User: What is the target, and where does the binder sit?

Model: It is a SCO4402 family protein from the Brucella/Ochrobactrum group, possibly a single domain of it. The binder, a nanobody, is modelled against a mostly helical site edged by loops.

User: Here is the target: MINNDLKYPSMREELLRSLLELSDPEYQRNKWLPENSSNGVPESNLDYSVHFLFDDTSLSTSPEKCIGWFLKDECEAKLVFEVSQRLSDIFMKYGTELEDRDYIQLPEWVDVVRKAKFAYDAIK

And the starting nanobody: EVQLQASGGGLVQAGGSLRLSCAASRSLESLTGMGWYRQAPGKQRELVASIIGDDYTRYPDSVKGRFAISRDNAENTVYLQMNSLKPEDTAVYYCNTLTPSARQFWGQGTQVTVSS

Predicted structure:
Amino acid sequence: MINNDLKYPSMREELLRSLLELSDPEYQRNKWLPENSSNGVPESNLDYSVHFLFDDTSLSTSPEKCIGWFLKDECEAKLVFEVSQRLSDIFMKYGTELEDRDYIQLPEWVDVVRKAKFAYDAIK
Amino acid sequence: EVQLQASGGGLVQAGGSLRLSCAASRSLESLTGMGWYRQAPGKQRELVASIIGDDYTRYPDSVKGRFAISRDNAENTVYLQMNSLKPEDTAVYYCNTLTPSARQFWGQGTQVTVSS
Repeated sequence: MINNDLKYPSMREELLRSLLELSDPEYQRNKWLPENSSNGVPESNLDYSVHFLFDDTSLSTSPEKCIGWFLKDECEAKLVFEVSQRLSDIFMKYGTELEDRDYIQLPEWVDVVRKAKFAYDAIK
Repeated sequence: EVQLQASGGGLVQAGGSLRLSCAASRSLESLTGMGWYRQAPGKQRELVASIIGDDYTRYPDSVKGRFAISRDNAENTVYLQMNSLKPEDTAVYYCNTLTPSARQFWGQGTQVTVSS
């Protein structure tokens, strides 16, 4: 299945944006944190990606339901699910109420970055 | 809102086993994950088992190979099977859920005491 045959190609663009941001620690430090942003207003944050992966879609529970919509196949579904699993692991261990600066400094954060990069490269 | 009811704690000899149960007030399929935590006196609460989705399980090294988390969707219940128990496993055990909106809800604790 090619990208232009997907039912919701704009959701695939939003997925790729989320994966790209999650895969890039320098972007996270520069664009998610108020102390490193112009006027103290960050361009993005972790919550945008969490909202997409957890609330807006079934990617964190049943990613196979997105095949044909904005995912091409089970391989893509598995890769995106693994990203959500790494985030869920962190939320289970540390809670959901930390600041972005605290999440990106966690030892487990490297696993989120690595899985997001792998998924992004496979889906782009 | 999710209400969680943990049970199954008690006194057990070292080397013994216990199974804890955590009943949820709504379908487990509607939840992102479930976890078991423990807190010994004067210590921070620590995660001892988690299950994400149907079968993705994680354990810290201190309990890996001895503890097993499982879920029963028909009973809306998550279990913690604890084997080869040691005195250092003595703690209050709590269950917790992570919802799709990235919120957590906690059950009441159940005491596990492992005597030497």

How should I read the outcomes?

Model: Every structure and outcome is computed, and none is measured. Numbering runs sequentially along each chain, without an antibody scheme. Each round makes one substitution in the nanobody and compares it with the running best, initially the starting design.

User: What does arginine in place of Asn96 do?

Model: This CDR3 asparagine only grazes the target's Met92. The variant underperforms in silico and has no reliable placement. A long, charged side chain may fit poorly beside that methionine.

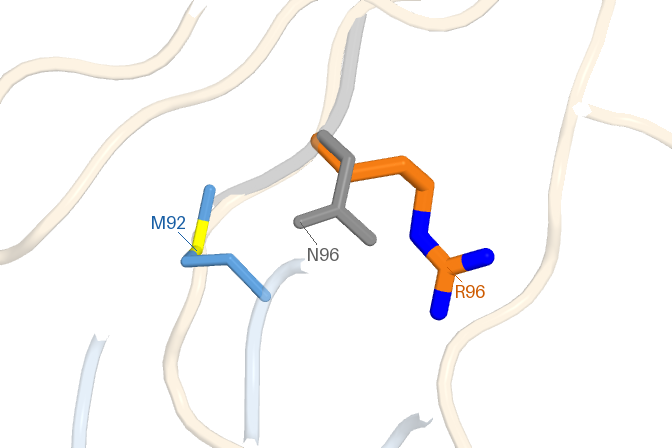
Arginine in place of Asn96, overlaid on the earlier pose near Met92, with the old side chain gray, the new orange and target residues blue. Dashes in these pictures mark polar contacts in a single prediction; the discussion ignores those that don't recur across predictions.

User: And glutamine in place of Tyr56?

Model: In CDR2, Tyr56 rests against the target's Gln85 and hydrogen-bonds to Arg86 and Asp89. The substitution is predicted to improve binding and joins the running best. Gln56 keeps only the Gln85 contact. Elsewhere, the binder's Ile52 gains packing with Met92 while Tyr37 loses it, and Ala102 trades a backbone hydrogen bond to the target's Thr96 for contact with Phe54. The benefit may come from this resettling.

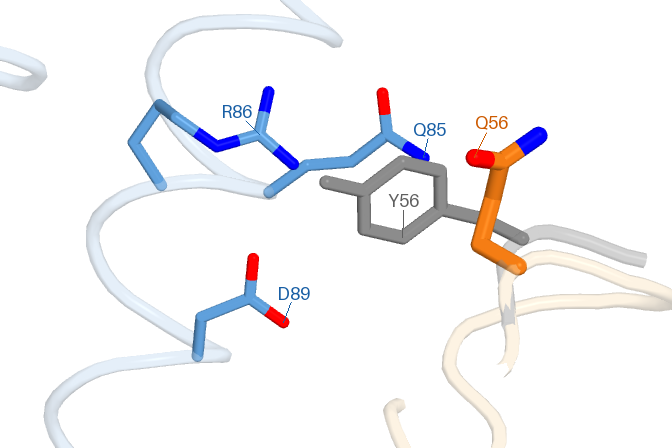
Glutamine in place of Tyr56, with the target's Gln85, Arg86 and Asp89.

User: What about methionine in place of Gly33?

Model: Gly33, in CDR1, brushes the target's Met92. Methionine is predicted to impair binding severely, leaving the docking uncertain. There is probably little room for a side chain here.

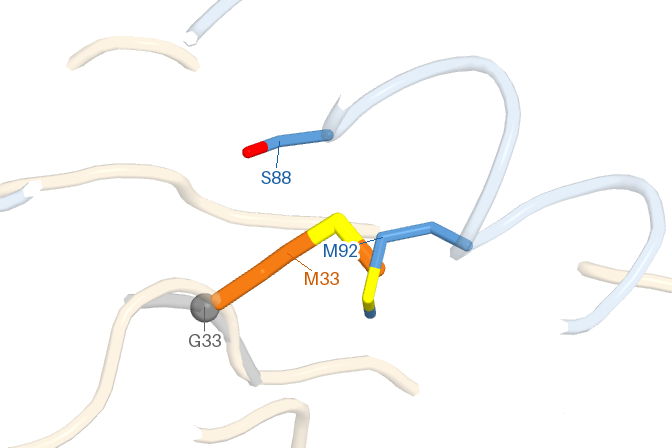
Methionine in place of Gly33, overlaid on the earlier pose near the target's Ser88 and Met92.

User: Histidine in place of Gln104?

Model: This CDR3 glutamine hydrogen-bonds to the backbone of the target's Phe91 and lies against Thr96. Histidine underperforms badly in silico, with no dependable pose. A shorter, stiffer side chain may be unable to reproduce glutamine's fit.

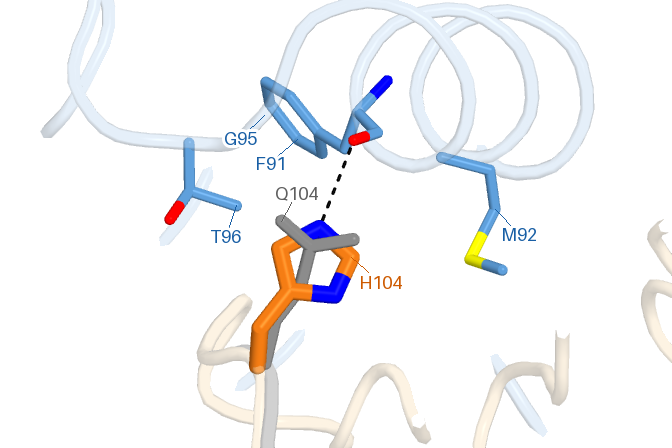
Histidine in place of Gln104, with the target's Phe91, Met92, Gly95 and Thr96.

User: How does glycine in place of Leu98 fare?

Model: Leu98, in CDR3, nestles against the target's Ser88, Phe91 and Met92. Predicted binding is greatly impaired, and the complex is poorly defined. Removing the side chain likely leaves a hole in a largely hydrophobic contact.

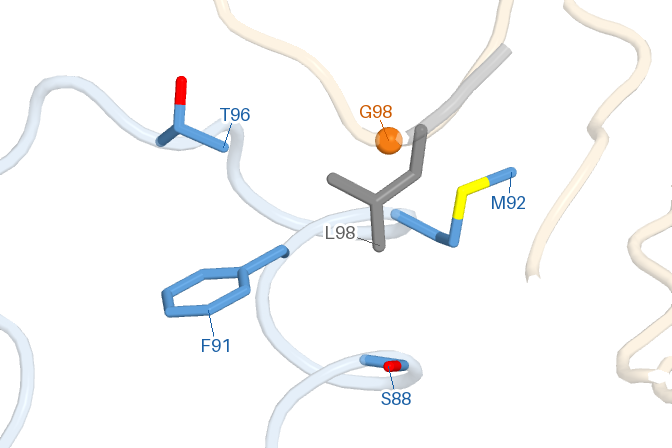
Glycine in place of Leu98, overlaid on the earlier pose near the target's Ser88, Phe91 and Met92.

User: Serine in place of Thr32?

Model: In the running best, this CDR1 threonine lightly touches the target's Phe54, Ser60, Thr61 and Ser88. Serine underperforms in silico, and its placement is unsure. The missing methyl group may have supplied useful nonpolar contact.

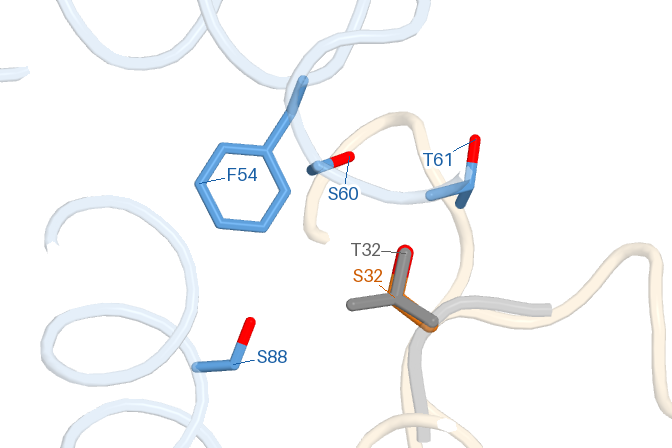
Serine in place of Thr32, with the target's Phe54, Ser60, Thr61 and Ser88.

User: What happens with tyrosine in place of Pro100?

Model: Pro100, in CDR3, leans on the target's Thr61 and shares a backbone-to-backbone hydrogen bond with Asp55. Tyrosine is predicted to impair binding heavily, and no trustworthy pose emerges. Proline may hold the loop in shape, or tyrosine may simply be too large.

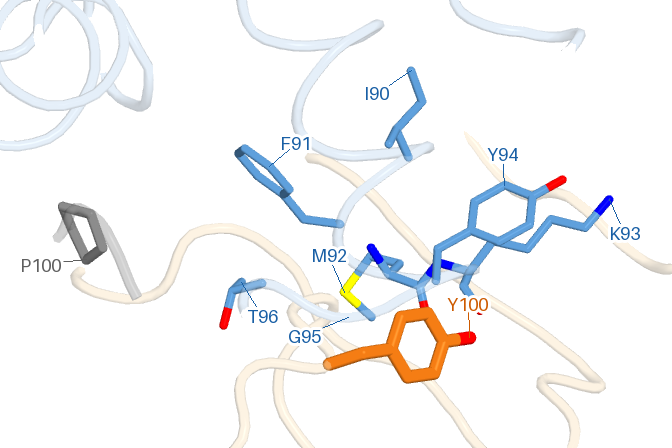
Tyrosine in place of Pro100, overlaid on the earlier pose, with target residues including Phe91, Met92 and Thr96.

User: And glutamine in place of Leu98?

Model: The leucine still contacts the target's Ser88, Phe91 and Met92. This variant underperforms by a wide margin in silico and cannot be placed reliably. Glutamine is similar in size, which suggests that the spot needs nonpolar character as well as bulk.

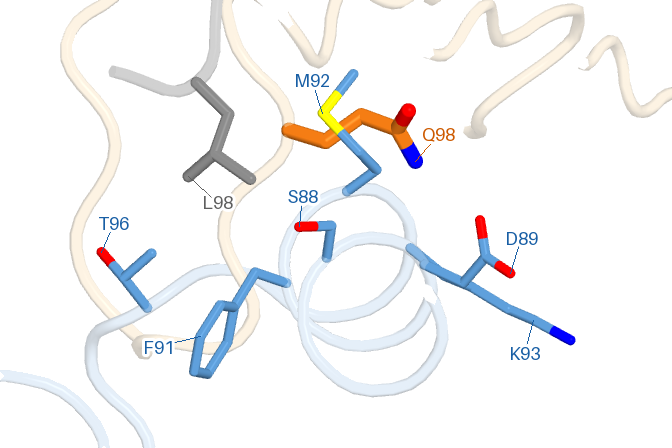
Glutamine in place of Leu98, overlaid on the earlier pose near the target's Ser88, Phe91 and Met92.

User: Phenylalanine in place of Ile52?

Model: Ile52, in CDR2, sits against the target's Ser88 and Met92. A large impairment of binding is predicted, with the docking unresolved. Both side chains are hydrophobic, so the ring's size or shape is the likely problem.

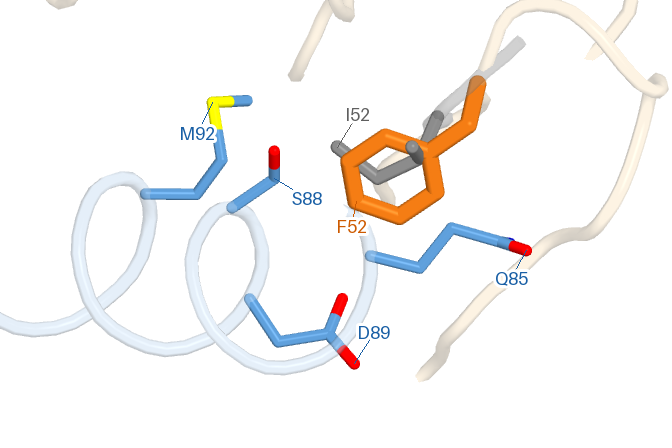
Phenylalanine in place of Ile52, with the target's Gln85, Ser88, Asp89 and Met92.

User: What about valine in place of Ala102?

Model: This CDR3 alanine touches the target's Phe54 and Phe91. Valine outperforms it in silico and is carried forward. It keeps both contacts and also reaches the target's Val50 and Thr96, although the binder's Gln104 loses its hydrogen bond to Phe91. The extra methyl groups probably fill a hydrophobic hollow well enough to compensate.

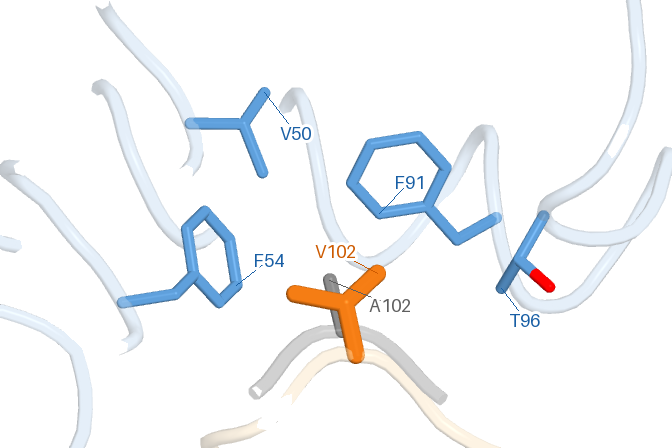
Valine in place of Ala102, with the target's Val50, Phe54, Phe91 and Thr96.

User: Histidine in place of Arg58?

Model: Arg58, in CDR2, lies against the target's Asp89 and forms a salt bridge with it, despite the like charge of the target's Arg86 nearby. The substitution is predicted to impair binding. His58 makes no lasting contact, and packing with Met92 shifts from the binder's Ile52 back to Tyr37. Shorter and mostly uncharged, histidine presumably cannot replace the salt bridge.

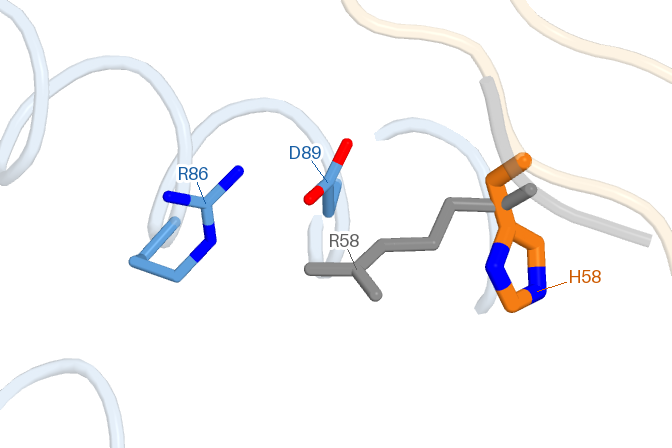
Histidine in place of Arg58, with the target's Arg86 and Asp89.

User: Glutamate in place of Asp54?

Model: The binder's Asp54, in CDR2, has no consistent contact with the target. Predicted binding is essentially unchanged, so the running best keeps aspartate. Glutamate makes no stable contact either, which probably explains the tie.

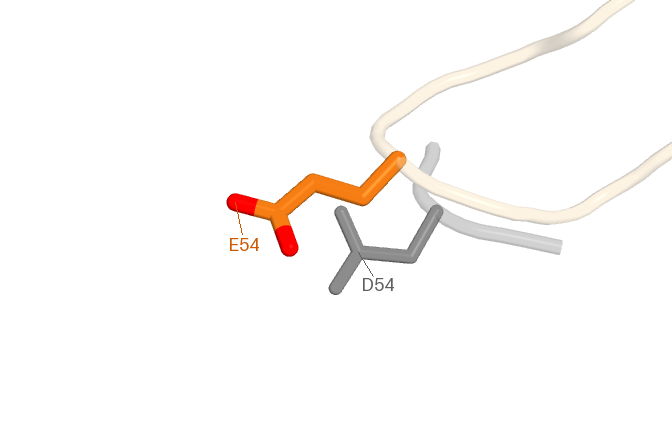
Glutamate in place of Asp54, with no target residue close enough to draw.

User: How about asparagine in place of Gly33?

Model: The glycine still just skims the target's Met92. In silico, asparagine underperforms drastically and yields no convincing pose. With polar and nonpolar replacements both faring poorly, tight space or a need for glycine's backbone flexibility seems likely.

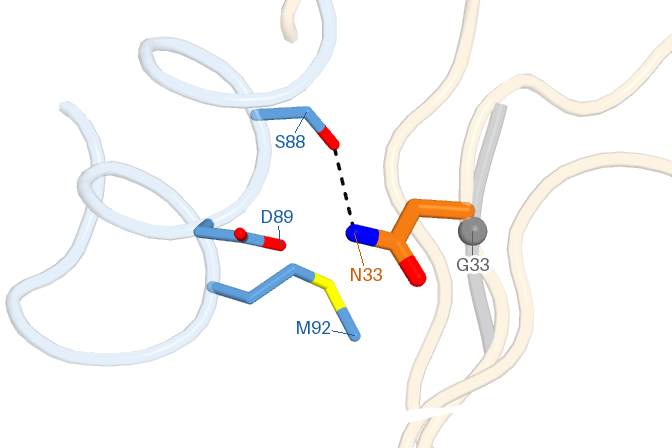
Asparagine in place of Gly33, with the target's Ser88, Asp89 and Met92.

User: Tryptophan in place of Gln56?

Model: By now, Gln56 hydrogen-bonds to the target's Arg86. The two designs perform about equally in silico, and glutamine stays. Trp56 rests on Gln85 and Arg86, while the binder's Arg58 is no longer close to Arg86. Packing may make up for the lost hydrogen bond. Since a large ring is tolerated, bulk alone is unlikely to explain tyrosine's poorer showing.

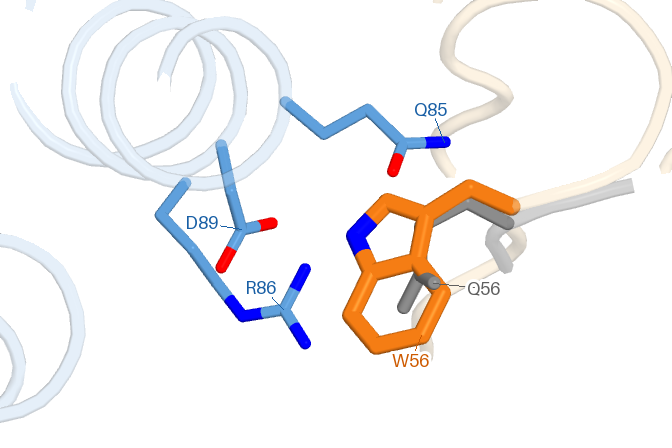
Tryptophan in place of Gln56, with the target's Gln85, Arg86 and Asp89.

User: Asparagine in place of Leu31?

Model: Leu31, in CDR1, makes only glancing contact with the target's Thr61. The substitution is predicted to impair binding sharply, and the pose becomes uncertain. So light a contact does not explain this; leucine may instead support the loop's shape.

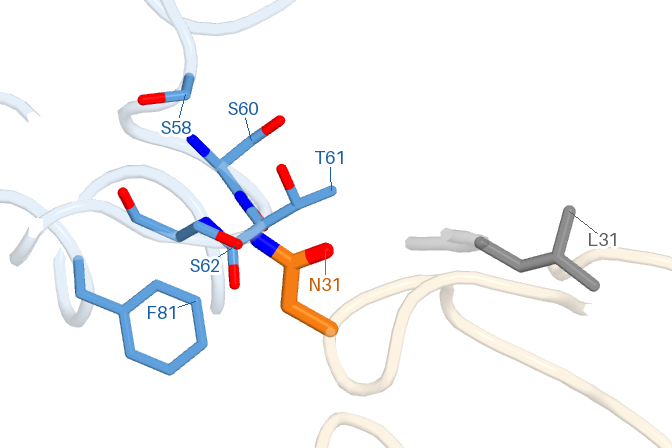
Asparagine in place of Leu31, overlaid on the earlier pose near the target's Ser60, Thr61 and Phe81.

User: What does valine in place of Thr32 do?

Model: Thr32 now rests on the target's Phe54. Valine is predicted to improve binding greatly and enters the running best. It touches the same residue, so no new partner explains the gain. Swapping a hydroxyl for a methyl probably suits the aromatic ring, consistent with the less hydrophobic serine doing worse than threonine.

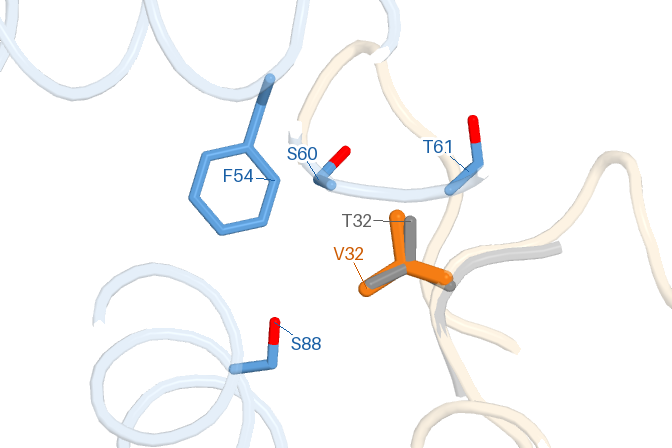
Valine in place of Thr32, with the target's Phe54, Ser60, Thr61 and Ser88.

User: And arginine in place of Leu98?

Model: Leu98 remains against the target's Ser88, Phe91 and Met92. Arginine underperforms severely in silico, with no credible docking. As with glycine and glutamine, the likely cause is lost hydrophobic packing, here compounded by a charge.

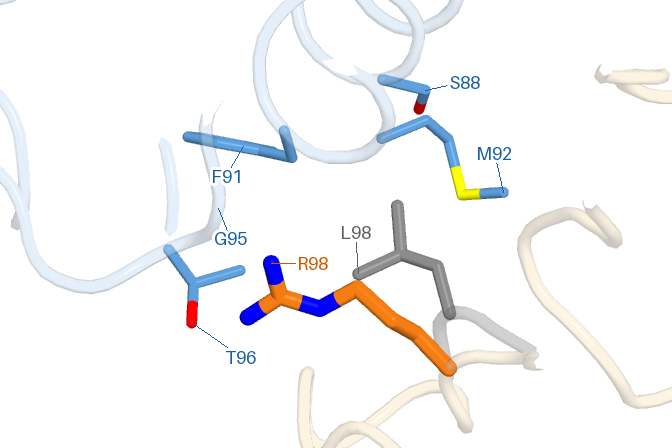
Arginine in place of Leu98, overlaid on the earlier pose near the target's Ser88, Phe91 and Met92.

User: Which design is best overall?

Model: The one with valine in place of Thr32, glutamine in place of Tyr56 and valine in place of Ala102. It far outperforms the start in silico, with a confidently predicted interface.

Its sequence is: EVQLQASGGGLVQAGGSLRLSCAASRSLESLVGMGWYRQAPGKQRELVASIIGDDQTRYPDSVKGRFAISRDNAENTVYLQMNSLKPEDTAVYYCNTLTPSVRQFWGQGTQVTVSS

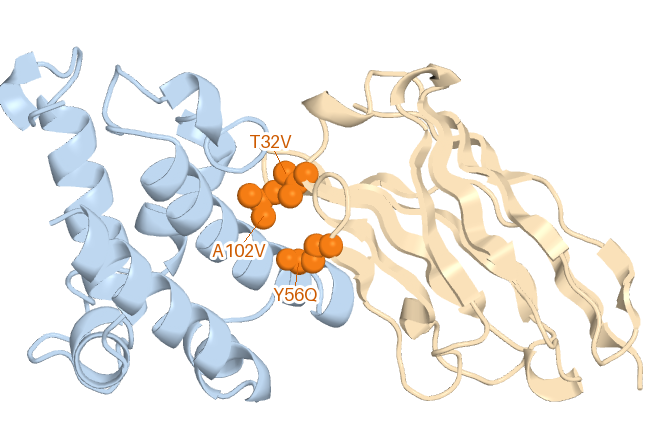
The final complex, target pale blue and binder pale orange, with the substituted side chains as orange spheres.

User: What does this target want from a binder?

Model: The predictions favor compact hydrophobic side chains against the target's Phe54, Phe91 and Met92, supplied by the binder's Val32, Ile52, Leu98 and Val102. Framework residues add to this, with Leu47 against Met92 and Lys93, and Tyr37 hydrogen-bonding to the Met92 backbone.

At the polar edge, they favor the binder's Arg58 for its salt bridge to Asp89. Gln56 hydrogen-bonds to the target's Gln85, Arg86 and Asp89 in the final model, though tryptophan does about as well there.

They also favor keeping the binder's Leu31, Gly33, Asn96, Pro100 and Gln104, although few alternatives are sampled. The things to avoid are a side chain at position 33, a bulky ring at 52 or 100, serine at 32, and a polar, charged or missing side chain at 98.